# Side-chain replacements in a minibinder against a Clostridium resolvase HTH domain-containing protein

The target was a resolvase HTH domain-containing protein from Clostridium.

Target sequence: MEKLTIEGLQEQVNLYKEKIESVIKENARLCREIEEIKADKSAVSVKEYDILLSNLESLKLELEEYKNLYFREKQRVRVRQVKNSRNVGRKPVSDELRNRALNLKEQGLNIRSIAKELNIALGTVLKIVNEQK

Starting binder: DKKIEELIKEVKEVYERGGGKLEKLAEKNPEDRILQLFARIFANTLLLILFILEQMKEDPDEELFKRVKERFEKTKKNMDKFIELKEEKEKEKQ

Every structure and every judgment of binding here came from computation rather than measurement.

## F51Y and T75I

The binder mutant F51Y/T75I lost predicted affinity against the starting design, the first template. On helix 2, F51 had rested against target K19 and Y66, whereas tyrosine met target Y16, I20 and Y70. On helix 3, T75 had grazed target N55 and S58, whereas isoleucine reached target E62. The binder shifted, and its R33 and R40 lost their salt bridges to target E36 and E33, which may have outweighed the new contacts. The template was kept.

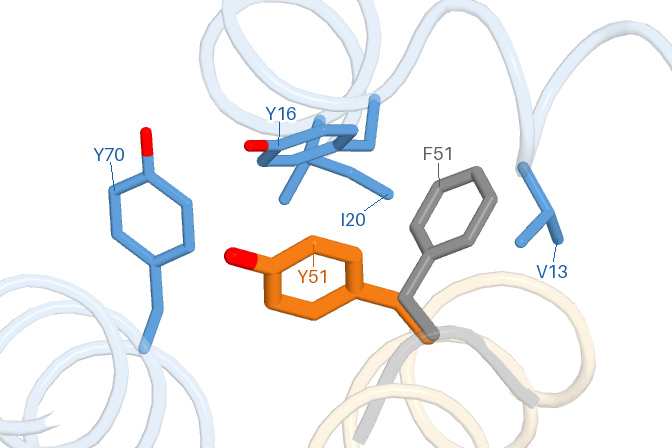
F51Y near target Y16, I20 and Y70, with the old binder laid onto the new pose, the old side chain gray, the new one orange and target residues blue. Throughout, dashed lines are the polar contacts of just the one model drawn; the discussion ignores those that don't recur across predictions.

## F38Y and F51Y

The predicted affinity conferred by F38Y with F51Y trailed that of the template. Binder F38, on helix 2, had lain against target I51, L52 and N55, a largely nonpolar patch where a hydroxyl could be costly to bury. The mutant could not be placed reliably, so neither tyrosine could be singled out, and the pair was dropped.

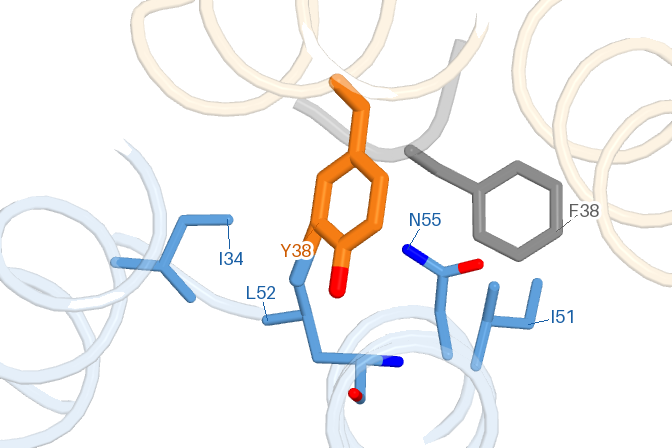
F38Y beside target I34, I51, L52 and N55.

## R33K and K86M

Versus the template, the R33K/K86M mutant was predicted to be the weaker binder. Lysine at binder position 33 still touched target I37 but lacked the arginine's salt bridge to target E36. On helix 3, K86 had paired with target E48, while the uncharged methionine found no lasting partner. The binder also shifted, breaking the bridge from its R40 to target E33. Lost charge pairing was a plausible cause, and the template stood.

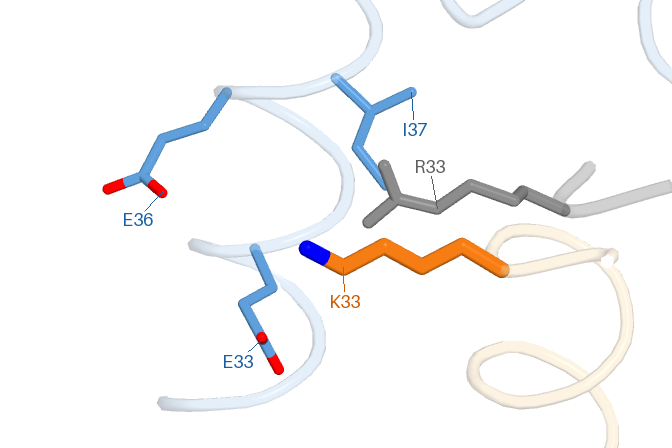
R33K with target E33, E36 and I37.

## I41V and T75I

Combining I41V with T75I brought a gain in predicted affinity. In the middle of helix 2, valine kept the isoleucine's contacts with target L52, N55, L56 and L59, giving up target L30. Binder I75 settled against target S58, which threonine had only brushed. Elsewhere, binder I34 reached target E48, binder L64 reached target L69, and binder K74 hydrogen-bonded to target S54, although binder Q55 lost its hydrogen bond to target Y16.

A smaller side chain on one helix and a more hydrophobic one on the next may have seated the binder better, but their contributions could not be separated. This mutant became the template.

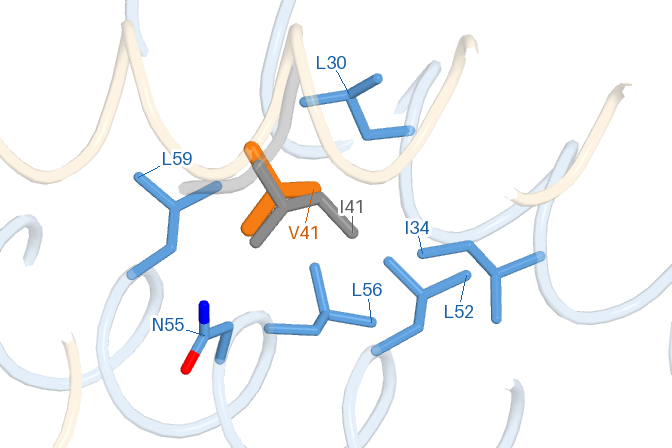
I41V among target L30, L52, N55, L56 and L59.

## F38V and I75T

With F38V and the reversion I75T, computed affinity fell far below that of the template, and both were discarded. No dependable complex emerged. Valine was probably too short to cover target I51, L52 and N55 as the phenyl ring had, and threonine may have loosened the contact with target S58.

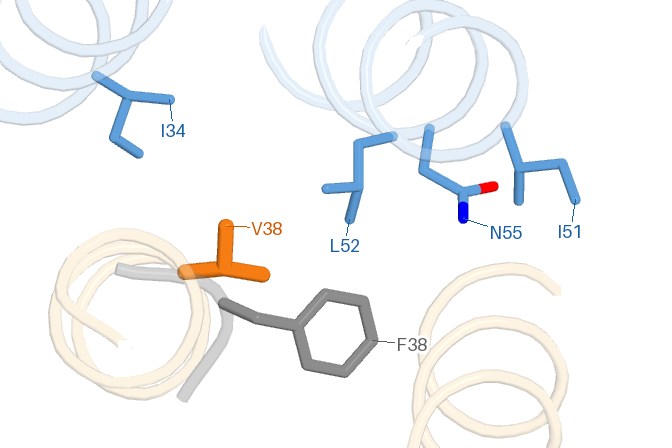
F38V facing target I34, I51, L52 and N55.

## V41Y and L48Y

Relative to the template, V41Y/L48Y was expected to bind far more weakly, and it was set aside. Both helix 2 residues had occupied mostly hydrophobic sites, V41 among target L52, L56 and L59, and L48 by target L63 and Y66. The mutant's placement was uncertain, but bulky rings with polar tips plausibly fitted poorly where aliphatic chains had sat.

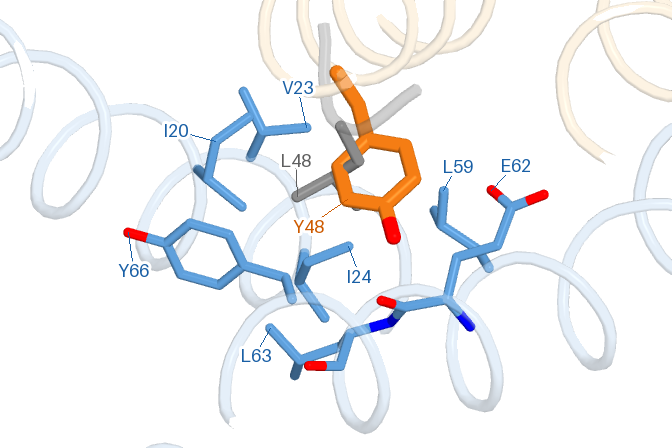
L48Y amid target V23, L59, E62, L63 and Y66.

## D59E and L64Y

The D59E/L64Y mutant suffered a large loss of predicted affinity and went no further. In the loop before helix 3, binder D59 had formed salt bridges with target R72 and R76, while nearby binder L64 touched target E65 and L69. Glutamate preserved the charge, so its extra length or the tyrosine's bulk may have been responsible. The model was too uncertain to say which.

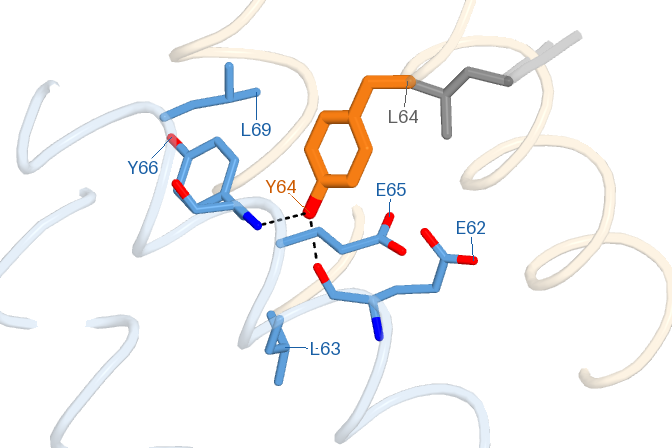
L64Y near target E65, Y66 and L69.

## K12V and Y15N

The modelled affinity conferred by K12V with Y15N lagged far behind that of the template, which was retained. Neither of these helix 1 residues had held a steady contact with the target, and the mutant had no reliable binding arrangement, so contacts did not explain the result. An effect on the binder's own fold was possible, since valine and asparagine both have modest helix-forming tendencies.

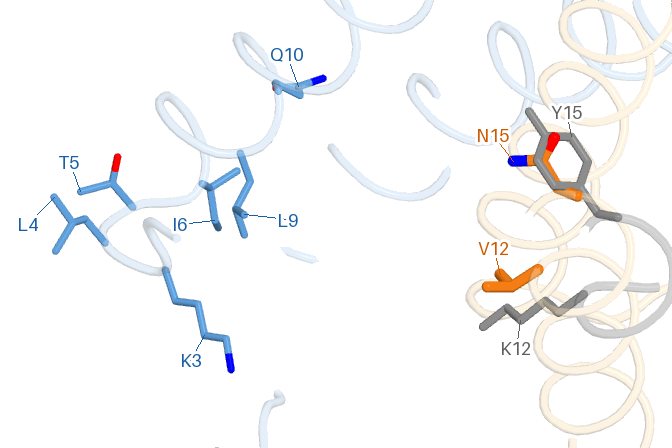
Y15N and K12V with target K3, L4, I6, L9 and Q10.

## V41I and I75A

Against the template, V41I/I75A was computed to be the weaker binder. The restored I41 touched the same target residues as valine had. Alanine at binder position 75 lost target S58 and only skimmed target N55. Binder K81 also left target I51, though binder I34 picked up target L52. This suggested a value for bulk at position 75 without isolating it, and V41 and I75 stayed.

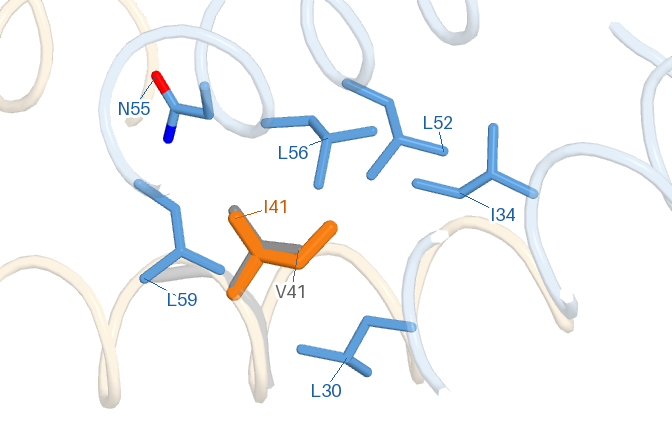
V41I among target L30, L52, N55, L56 and L59.

## L47D and F51Y

Pairing L47D with F51Y produced a large gain in predicted affinity. Binder L47, on helix 2, had made no persistent target contact, whereas aspartate formed a salt bridge with target K19. One turn along, F51 had touched target Y16 and Y66 in the template, and tyrosine now lay against target K19 and Y66. Binder V41, N44 and I52 gained contacts with target L30, L59 and Y66, respectively, while binder I52 left target E65 and binder K74 lost its hydrogen bond to target S54.

Lysine offers both a charged tip and a nonpolar stem, so an acid and a ring may have complemented target K19 together. F51Y had earlier appeared in losing mutants, which hinted at a role for D47, but those had different partners and a different template. Both replacements entered the new template.

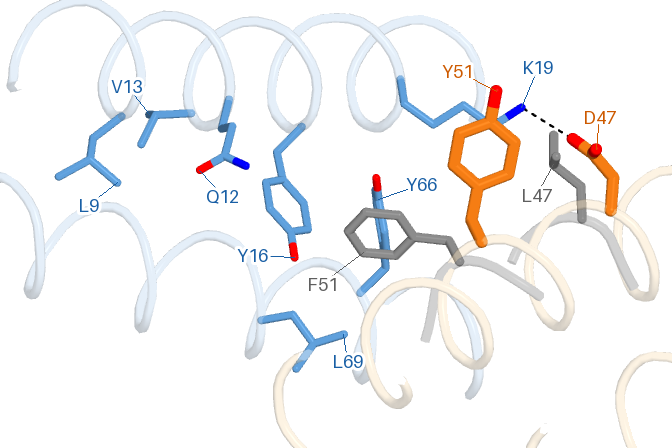
F51Y and L47D with target Y16, K19, Y66 and L69.

## K21E and K86E

K21E with K86E left predicted affinity far short of the template's, and neither was adopted. Binder K21, on helix 1, had no regular target partner, but binder K86 had paired with target E48. The complex could not be modelled with confidence, so repulsion between the new E86 and that target glutamate remained an inference.

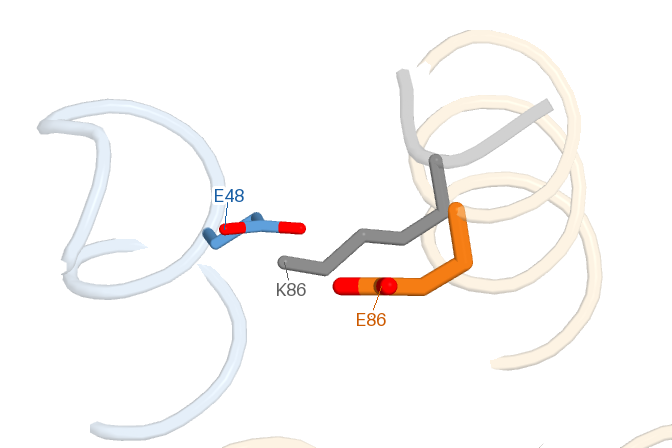
K86E and target E48.

## F38Y and K86E

Compared with the template, F38Y/K86E was predicted to be a much weaker binder and was likewise dropped. It yielded no trustworthy geometry. A hydroxyl near target I51 and L52 and a negative charge near target E48 were both plausible liabilities, and each replacement had already featured in a losing pair.

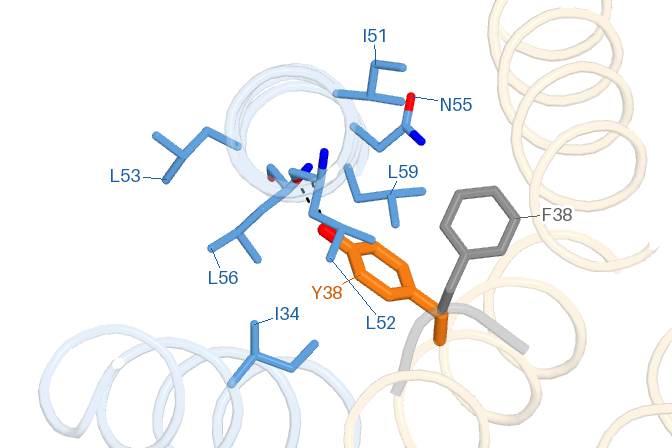
F38Y alongside target I51, L52, N55 and L56.

## V41L and K81Y

The V41L/K81Y mutant showed a steep drop in computed affinity. Leucine retained the valine's contacts with target L30, L52, N55 and L56 and added target L59. On helix 3, Y81 touched target I51, as lysine had. Binder Q55 gained a hydrogen bond to target E73, while binder N78 and L85 lost their packing against target N55 and E48. These modest changes did not account for so large a drop, and the template stayed as it was.

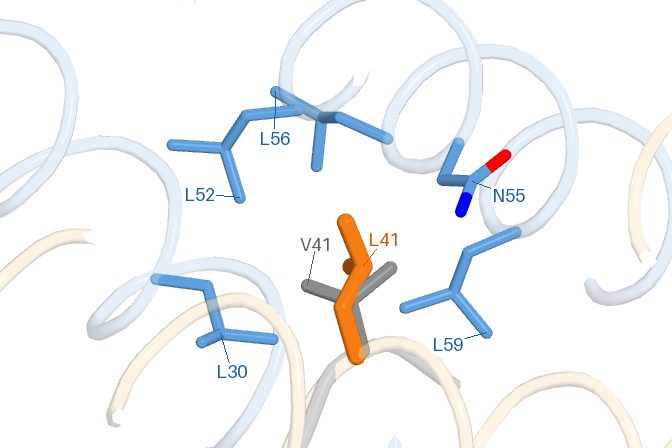
V41L among target L30, L52, N55, L56 and L59, with the old binder superposed on the new pose.

## I34L and K86Q

The affinity expected from I34L with K86Q lay far below that of the template, which again stood. Early in helix 2, I34 had fitted against target I37, V44 and E48. Leucine branches differently and may have matched that surface less well, while neutral glutamine could not reproduce the salt bridge from binder K86 to target E48. No convincing structure was obtained to check either idea.

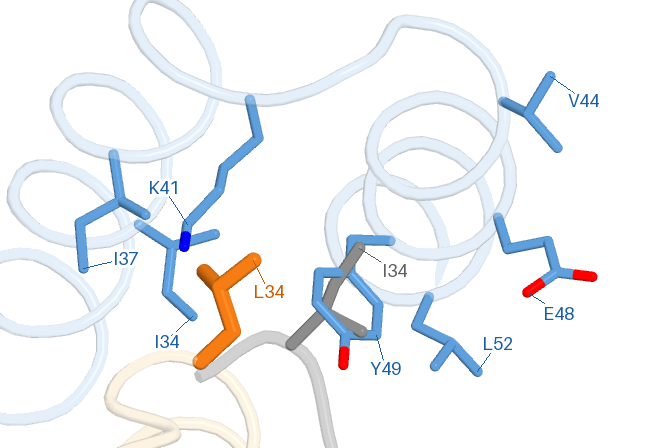
I34L near target I37, V44, E48 and L52.

## D59Y and L85W

Next to the template, D59Y/L85W was modelled as by far the weaker binder and was not kept. Tyrosine removed the loop charge that had engaged target R72 and R76. Tryptophan put a large ring on helix 3 where leucine had leaned on target K47 and E48. Either could have been harmful, but the mutant's position on the target was unresolved.

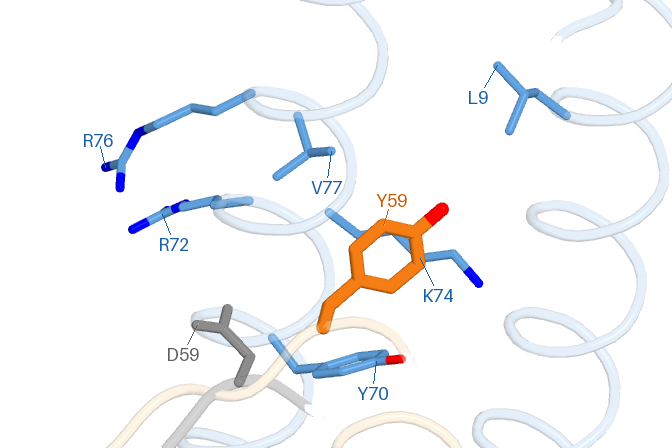
D59Y with target Y70, R72, K74 and R76.

## R33K and L64D

R33K together with L64D caused a large loss of predicted affinity. Binder K33 lacked the arginine's bridge to target E36 and scarcely reached target I37. Binder D64 exchanged the leucine's contacts with target E65 and L69 for salt bridges to target R72 and R76, while binder D59 and D61 both lost theirs to target R72. The new acid thus appeared to compete for an arginine that was already paired, at the cost of nonpolar contact. The template was unchanged.

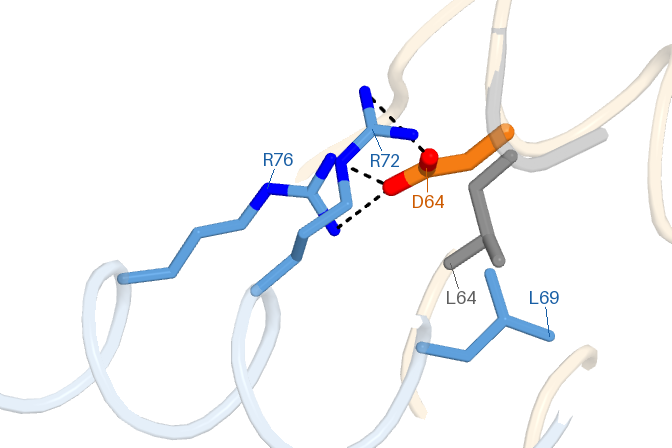
L64D with target L69, R72 and R76, the old binder overlaid on the new pose.

## F82Y and K86R

The predicted affinity conferred by F82Y with K86R trailed the template's by a wide margin, and no reliable complex was found. On helix 3, F82 had covered target E48 and I51, next to the bridge from binder K86. Aromatic character and positive charge were both preserved, so the added hydroxyl or the arginine's different shape may have been poorly tolerated. Neither replacement was kept.

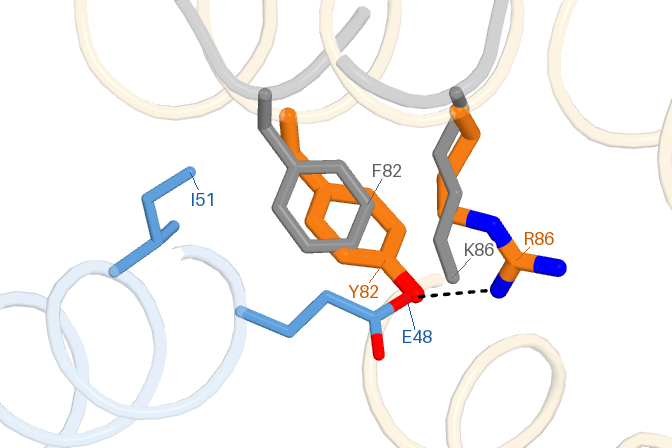
F82Y and K86R beside target E48 and I51.

## The resulting binder

The best design carried I41V, L47D, F51Y and T75I. Its interface was modelled with confidence, and its predicted binding was far better than that of the starting design.

Final binder: DKKIEELIKEVKEVYERGGGKLEKLAEKNPEDRILQLFARVFANTLDLILYILEQMKEDPDEELFKRVKERFEKIKKNMDKFIELKEEKEKEKQ

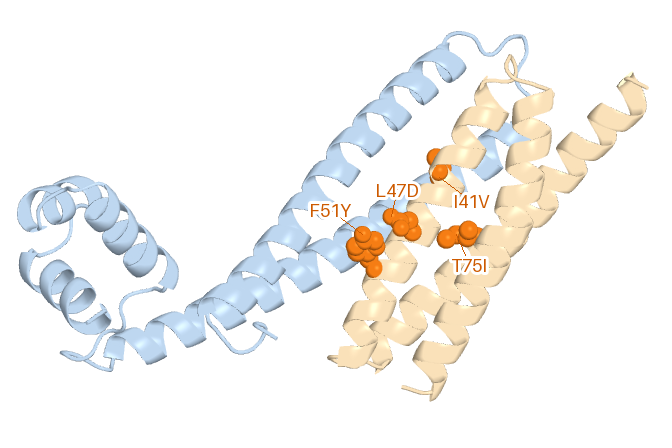
The final complex, with the target pale blue, the binder pale orange and the side chains that differ from the start as orange spheres.

## What the predictions favored

The predictions favored a hydrophobic stripe along binder helix 2, formed by I34, L37, F38, V41, L48 and I52, against a target surface that included I37, L52, L56, L63 and Y66. Binder helix 3 supported it with L64, I75, F82 and L85. The preferred combinations were a small branched residue at binder position 41 with isoleucine at 75, and aspartate at 47 with tyrosine at 51, both of the latter meeting target K19.

Complementary charges bordered the stripe. Binder R33 and R40 faced target E36, E33 and E26, binder R67 and R71 faced target E65 and E62, and binder K86 and K89 faced target E48. The binder's loop acids D59 and D61 served the target's R72 and R76 patch.

The predictions disfavored mutants that replaced binder F38, put leucine or tyrosine at 41, enlarged L48, L64 or L85, added an acid at 64, or altered R33, D59 or K86, even with charge preserved. Mutants bearing conservative replacements at binder I34 or F82, or changes on helix 1, also fared poorly. Because every mutant carried two replacements, these preferences were firmer for the pairs than for any single position.